# A minibinder along a strand of the Acb2/Tad1 hairpin domain

The surface this binder covers is an exposed β-strand, together with neighbouring strands and loops, where hydrophobic side chains lie among polar and charged ones. It belongs to an Acb2/Tad1 hairpin domain-containing protein from Gammaproteobacteria. The 69-residue minibinder pairs its strand 2 with the target strand and lays its helix 2 alongside.

Target sequence: MTRGEYNEYQGWQIPENENPSDPGYLIEYKDGGKANHPDHKGYISWSPKDVFEHSYQPDCVQNVVFGSEIHTDDNGVTANHNETVKTPEGEQLLEPGHFYDVLAGDQLIPIQFQLGPVKEVGVNGVTSEALLAIVLHRLRVLNAKFPCRENSLAITNLEQGLMWLEQRTRNRQKRGVEGLNIA

Starting binder: MSLVKRVVAHAAEAAGLTPSQAQRVRHKLKPLLDGLDDGGYDVTFKSAVLNREENRVTIVFRPRRRPPQ

Here is the predicted structure of the unmutated complex.
Amino acid sequence: MTRGEYNEYQGWQIPENENPSDPGYLIEYKDGGKANHPDHKGYISWSPKDVFEHSYQPDCVQNVVFGSEIHTDDNGVTANHNETVKTPEGEQLLEPGHFYDVLAGDQLIPIQFQLGPVKEVGVNGVTSEALLAIVLHRLRVLNAKFPCRENSLAITNLEQGLMWLEQRTRNRQKRGVEGLNIA
Amino acid sequence: MSLVKRVVAHAAEAAGLTPSQAQRVRHKLKPLLDGLDDGGYDVTFKSAVLNREENRVTIVFRPRRRPPQ
Repeated sequence: MTRGEYNEYQGWQIPENENPSDPGYLIEYKDGGKANHPDHKGYISWSPKDVFEHSYQPDCVQNVVFGSEIHTDDNGVTANHNETVKTPEGEQLLEPGHFYDVLAGDQLIPIQFQLGPVKEVGVNGVTSEALLAIVLHRLRVLNAKFPCRENSLAITNLEQGLMWLEQRTRNRQKRGVEGLNIA
Repeated sequence: MSLVKRVVAHAAEAAGLTPSQAQRVRHKLKPLLDGLDDGGYDVTFKSAVLNREENRVTIVFRPRRRPPQ
């Protein structure tokens, strides 16, 4: 809105020392006193473009570090490994193998694995075993509906994978180190 | 159109982002830009530059307070 447009809006004559073509903004102050125009509940004024724009915040600089896209299917469902997180101090490295996003259409499904020893920090994330159990359950349900050789072989191989992870857990329990940050 | 959609569209075009990269930028910037939008700010997009060696995009925009209505 130019200075001339504002003066016309208010029903005023522009002073001789003002340029009606000056660019600017109509400003309404909701708590700035009595209303001075019938179409506004608050006090209105006009500010020159340069004056108003000097109240801008500084440039905002955002650094986005792309993680590793570890899997994408034909429909764009994508698994990503997150490598950094934004903090007040800037971008910080995340622990590898602990933070993922699954992108599916407009959904983002964050997955955080247990970070740190359970006996020191408590449970704060998922496990590979829990996720494998979910995938296995899903494959079994689907394979019961639509049996196929590939699904049956996938189920068998993932069952074997889960067996080894559970065996590793039992071996660590026998050594008294499960839930500790000890190999 | 939301601030985040506008900024991401400009950033994707300026930096040559893939659809996956643009979606990652959207999710990373959404809290900030939605907060600015809710706070009565608009933004002017300035630049987006992809550094392929660091696998990083630097996006620059300037918040400005919307004129009171």

All structures and binding outcomes here are computed, and none has been measured in an experiment. Each variant is compared with its parent, the best design up to that point, and every substitution is in the binder.

## Strand 2 and the C-terminal tail

Binder V60, in strand 2, rests against target D59 and V61. Is V60→A likely to gain or lose affinity?

Prediction: Likely neither; affinity probably holds. Alanine only grazes target C60 and V61, and binder P63 loses contact with target Q57. The valine's packing appears dispensable, but removing it brings no advantage, so the parent stays.

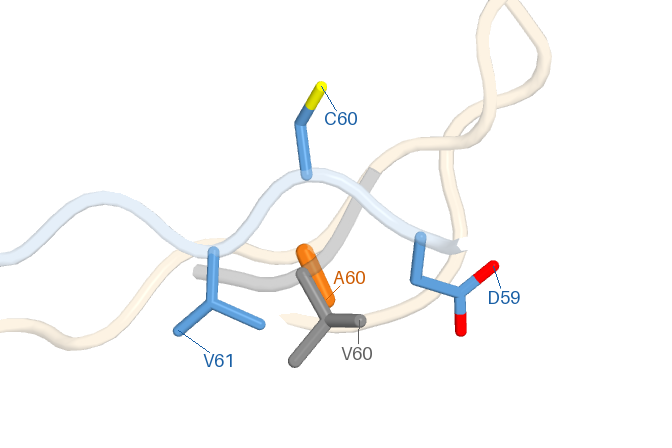
V60→A beside target D59, C60 and V61, with the old side chain in gray, the new one in orange and target residues in blue. These views use one predicted model apiece and draw its polar contacts as dashes; the description keeps to bonds found in a majority of the models.

Binder P68 lies in the tail and has no lasting contact with the target. Is it true that P68→A binds more poorly than the parent?

Prediction: No, binding is comparable. Alanine is just as unengaged, which suggests that the interface does not rely on proline's rigidity here. The parent is kept.

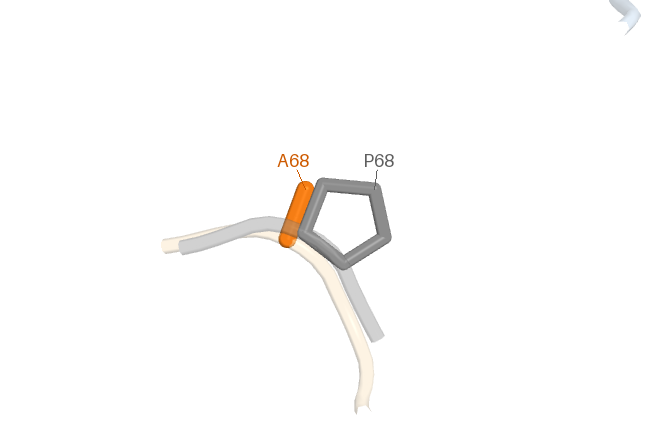
P68→A, with the old binder laid onto the new pose and no target residue near enough to draw.

Its tail neighbour P67 also lacks a steady partner. With P67→E, does the binder hold onto the target any differently?

Prediction: Not really; it holds about as before. Glutamate forms no stable contact, so its charge probably matters little, and binder P63 slips off target Q57. The substitution is not carried forward.

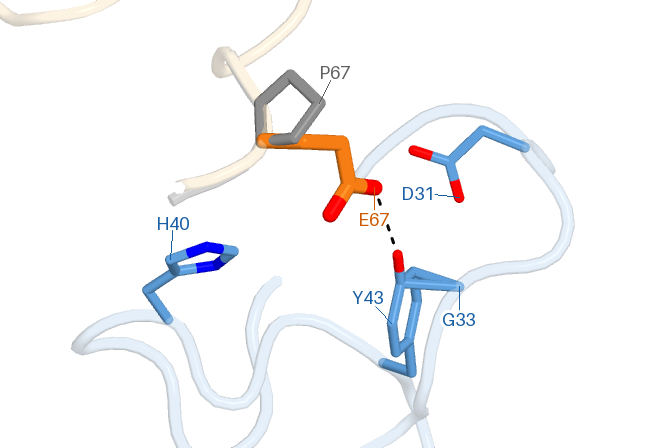
P67→E, with the old binder laid onto the new pose, near target D31, G33, H40 and Y43.

Binder R64, late in strand 2, lies against target Y56. Would R64→I loosen the binder's grip?

Prediction: No, the grip stays about the same. Isoleucine gives up the Y56 contact, while binder K46 comes to rest on target D59. Either the arginine contributes little or the new contact offsets its loss. R64 remains.

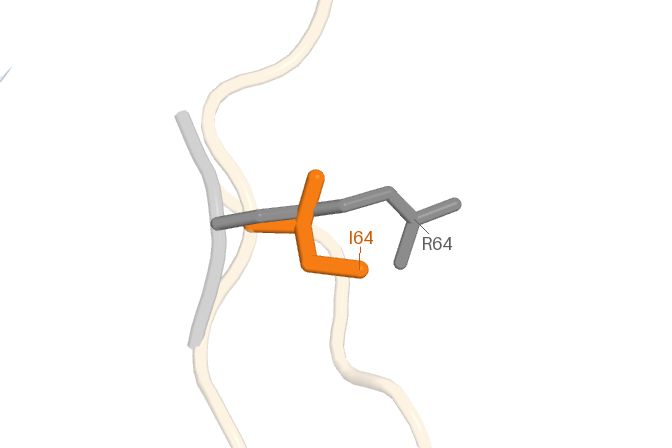
R64→I, with the old binder superposed on the new pose and no target residue within drawing range.

Next along the strand, binder R65 brushes target F52 and Y56. Does R65→E strengthen, weaken or preserve binding?

Prediction: It preserves binding, by this estimate. Glutamate has no steady partner, and the arginine's glancing contacts were probably too slight to be missed. The parent is unchanged.

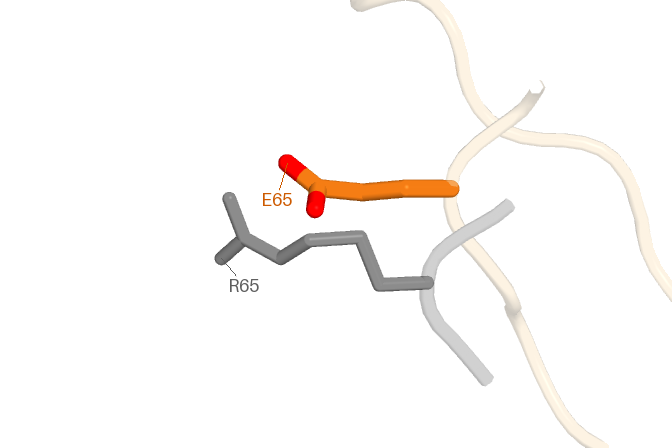
R65→E, with no target residue close enough to show.

## Both binder strands and the tail's tip

Binder L50, in strand 1, sits against target F66. Does L50→M improve recognition of the target?

Prediction: No; recognition is essentially unaffected. Methionine meets the same aromatic ring, so either hydrophobic side chain seems able to cover it. Leucine is retained.

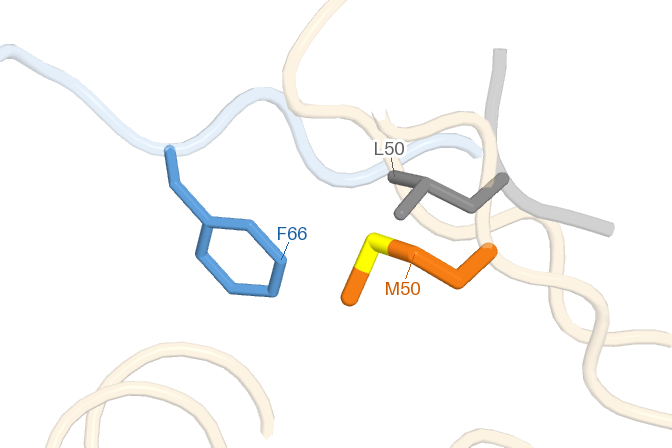
L50→M next to target F66.

The binder's last residue, Q69, makes no persistent contact. Is Q69→H likely to raise or lower affinity?

Prediction: Probably neither. Histidine also stays free of the target, as might be expected at a loose chain end, and the contact between binder P63 and target Q57 drops out. The parent stands.

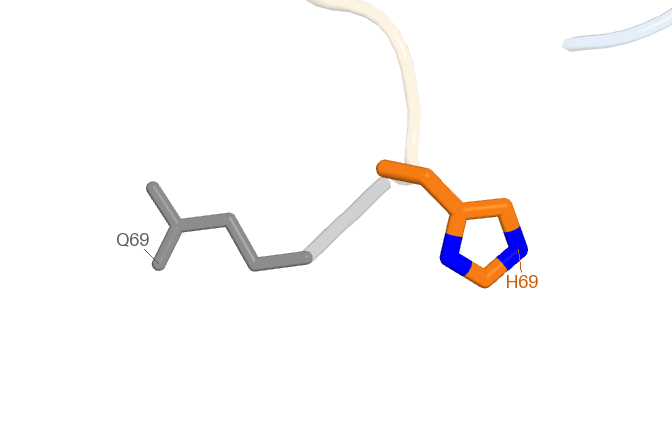
Q69→H, with the old binder laid onto the new pose and no target residue close enough to appear.

Binder Y41, in strand 1, only skims target Q57. Would a colleague be justified in expecting poorer binding from Y41→H?

Prediction: No, binding is comparable. Histidine has no steady contact. Elsewhere, binder P63 leaves target Q57, and binder E54 approaches the like-charged target E91. The tyrosine seems peripheral to the interface, and the variant is set aside.

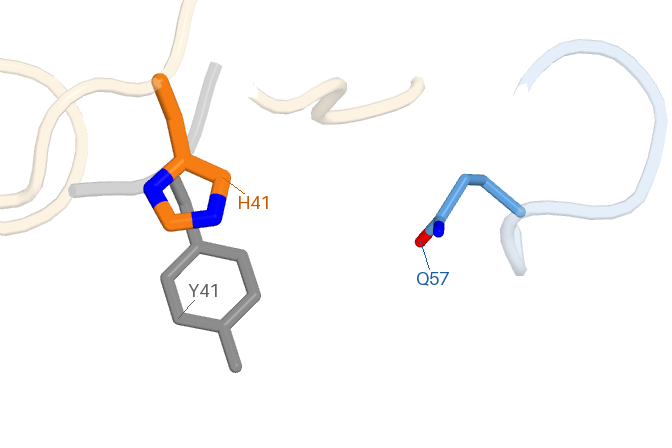
Y41→H near target Q57.

Binder T58, within the paired stretch of strand 2, hydrogen-bonds to target N63. If we swap in T58→Q, does the hold change?

Prediction: Not appreciably. Glutamine keeps a hydrogen bond to N63 and lies against target V61 and N63, while binder R56 loses its own packing with N63. The likely explanation is that one contact is traded for another. Threonine stays.

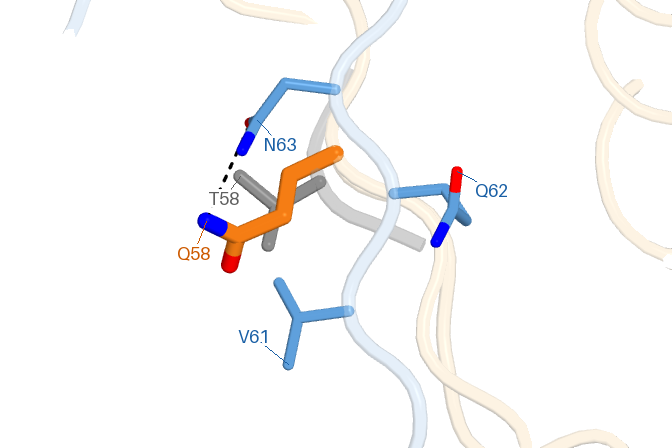
T58→Q alongside target V61, Q62 and N63.

Binder V57, also in strand 2, shares a backbone hydrogen bond with target V64, and its side chain nestles against target V64 and F66. Would V57→K loosen the binder's grip?

Prediction: Yes, the grip would loosen greatly. The variant cannot be placed on the target with confidence, so its contacts are unknown. A plausible reason is that lysine brings a charge into a hydrophobic patch, where shedding water is costly. Losing a β-branched residue, which favors strand geometry, may also unsettle the backbone pairing. The parent keeps V57.

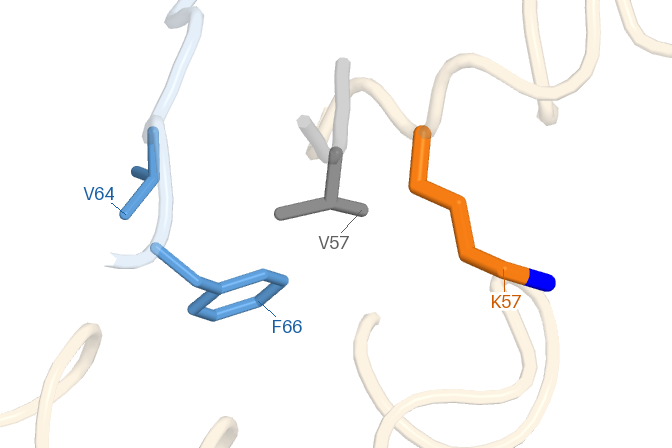
V57→K, with the variant laid onto the parent's pose beside target V64 and F66.

## Helix 2 and a position on strand 1

Binder R24, in helix 2, stretches across target F66, N80 and L103 and hydrogen-bonds to target N82. Does R24→T improve recognition?

Prediction: Yes, recognition improves, and this variant becomes the parent. Threonine keeps only the F66 contact, and binder E54 moves near the like-charged target E91, so the contacts alone do not explain the gain. Perhaps a compact, uncharged side chain is easier to accommodate beside F66 than a long, charged one.

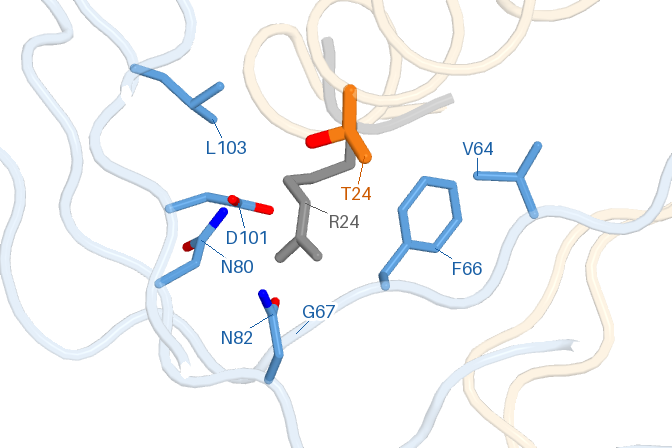
R24→T among target V64, F66, N80, N82, D101 and L103.

Binder T44, in strand 1, has no regular partner on the target. Is T44→E likely to gain or lose affinity relative to the new parent?

Prediction: Likely neither. Glutamate does not engage the target either, and its charge presumably stays in solvent. The substitution is left behind.

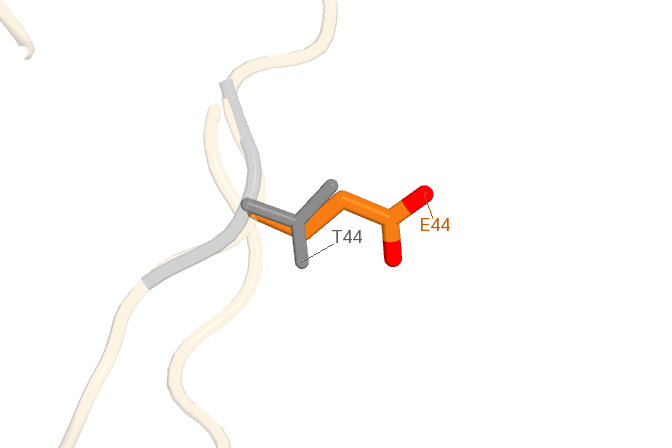
T44→E, with the old binder superposed on the new pose and no target residue near enough to show.

In this parent, helix residue H27 hydrogen-bonds to the backbone of target D106 and leans on target Q107 and L108. Is it fair to think that H27→Y binds more poorly?

Prediction: No, binding is comparable. Tyrosine retains only the L108 contact. Its larger ring against the leucine may make up for what is lost, or the hydrogen bond may be worth little. Histidine is kept.

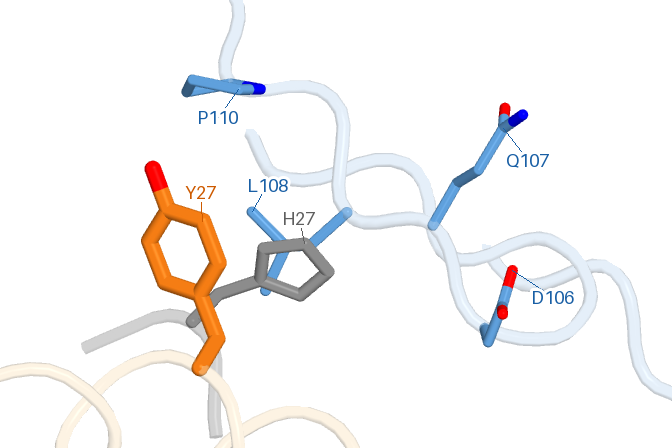
H27→Y beside target D106, Q107, L108 and P110.

Binder S20, early in helix 2, lightly touches target T78 and L103. Does S20→Q make the binder hold on any differently?

Prediction: Not really. Glutamine makes only glancing contact with target G76, T78 and L103, so the extra length seems to find no snug fit. A salt bridge appears between binder K28 and target D101 without a net benefit, and the parent stays.

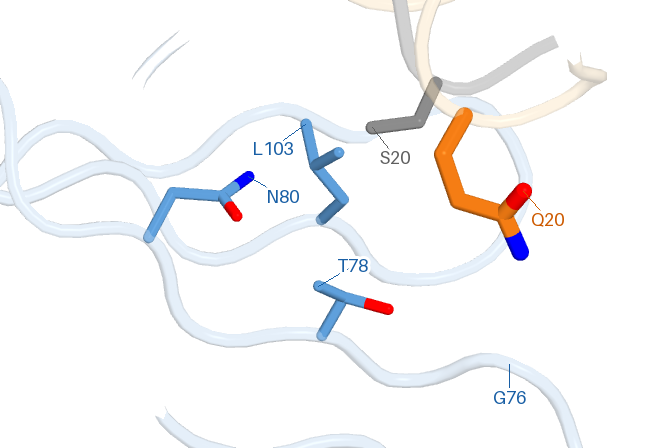
S20→Q near target G76, T78, N80 and L103.

One helical turn along, binder Q23 rests on target L103 and hydrogen-bonds to the backbone of target G105. If Q23→V were made, would the binder lose grip?

Prediction: No, its grip would tighten. Valine settles against target D106 in place of the earlier contacts, a change that does not by itself account for the gain. An exposed hydrogen bond competes with water, and a small, less flexible side chain may cost less to fix against this loop. V23 joins T24 in the parent.

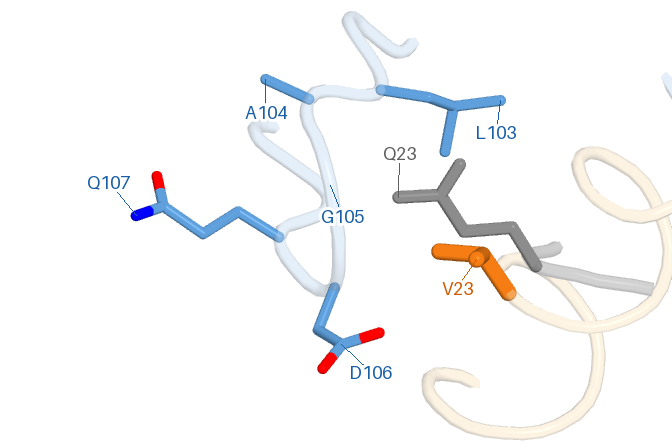
Q23→V against the target stretch from L103 to Q107.

## The C-terminal end and helix 2

Tail residue P68 still has no steady contact in the updated parent. On this background, does P68→A strengthen, weaken or preserve binding?

Prediction: It preserves binding, by this estimate. Alanine again finds no partner, although binder H27 picks up a hydrogen bond to the backbone of target D106. The position seems tolerant in both backgrounds, and proline stays.

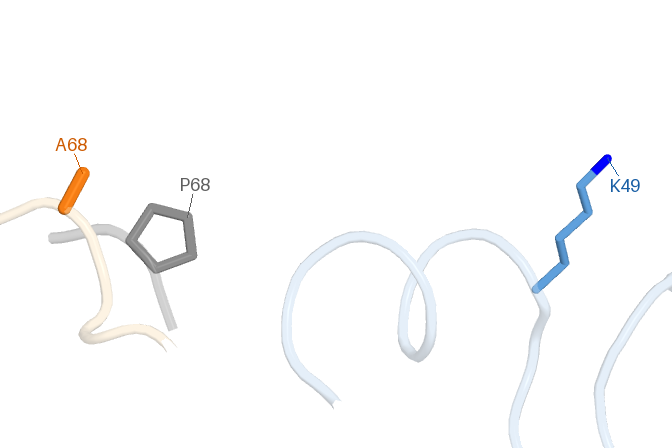
P68→A with target K49.

Binder R65, in strand 2, now makes no lasting contact. Does R65→D give better recognition of the target?

Prediction: No; recognition is about the same. Aspartate is also unengaged, and binder H27 again bonds to the target D106 backbone. Together with the glutamate variant, this suggests that charge at position 65 matters little. The parent is retained.

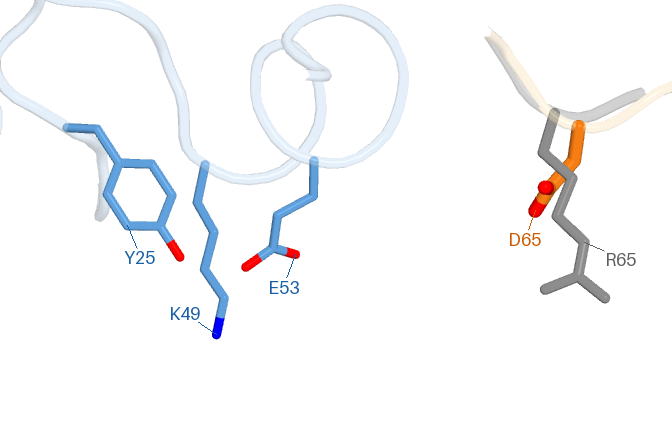
R65→D with target Y25, K49 and E53.

Binder K28, in helix 2, lies against target V64. Is K28→D likely to gain or lose affinity?

Prediction: It is likely to gain affinity, and the substitution is carried forward. Aspartate keeps the V64 contact and forms a salt bridge with target K86. Binder V23 also reaches target L103, binder L29 reaches target V64, and binder H27 bonds to the target D106 backbone. Replacing a positive charge with a negative one near K86 probably helps the helix seat. The H27 bond is a less likely cause, since it also appears in variants with no predicted gain.

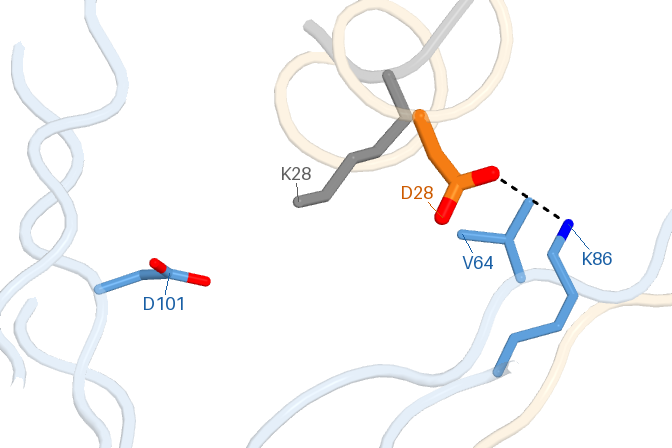
K28→D among target V64, K86 and D101.

## The whole interface

The best design overall carries Q23→V + R24→T + K28→D. It has a confidently modelled interface and is predicted to be far better than the starting binder.

Final binder: MSLVKRVVAHAAEAAGLTPSQAVTVRHDLKPLLDGLDDGGYDVTFKSAVLNREENRVTIVFRPRRRPPQ

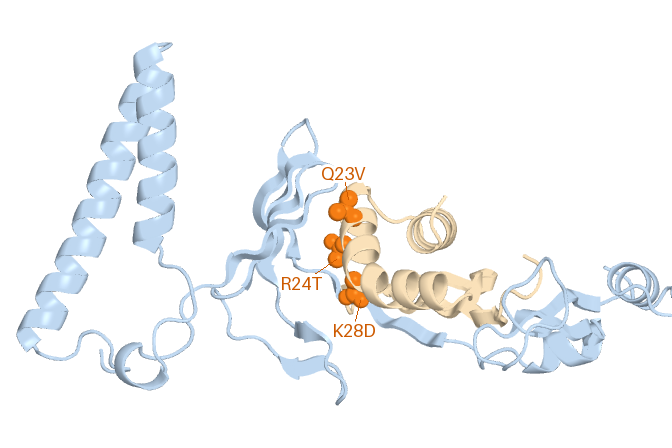
The final complex, with the target in pale blue, the binder in pale orange and the side chains of Q23→V + R24→T + K28→D as orange spheres.

What does this target want from a binder?

The predictions favor a paired strand supported by hydrophobic packing. Binder N55, V57, I59 and F61 form backbone hydrogen bonds with target F66, V64, Q62 and C60, respectively. Target F66 is surrounded by binder L17, Q21, T24, V25, L50, N55 and V57, although most of these roles rest on the modelled structure alone. Position 57 appears to need a hydrophobic, strand-forming side chain such as valine, and lysine there is the clearest thing to avoid. Position 50 accepts leucine or methionine, and position 58 accepts threonine or glutamine, both of which hydrogen-bond to target N63.

On helix 2, the predictions favor shorter side chains matched to their surroundings: valine at 23 by target L103 and D106, threonine at 24 on target F66, and aspartate at 28 opposite target K86. The longer glutamine, arginine and lysine do less well at those respective positions, even where they supply a hydrogen bond.

The substitutions tried at binder positions 20, 27, 41, 44, 60, 64 and 65 and in the tail leave predicted binding about level. The predictions therefore favor keeping the strand pairing intact, keeping added charge out of its hydrophobic centre, and tuning size and charge along the helix face.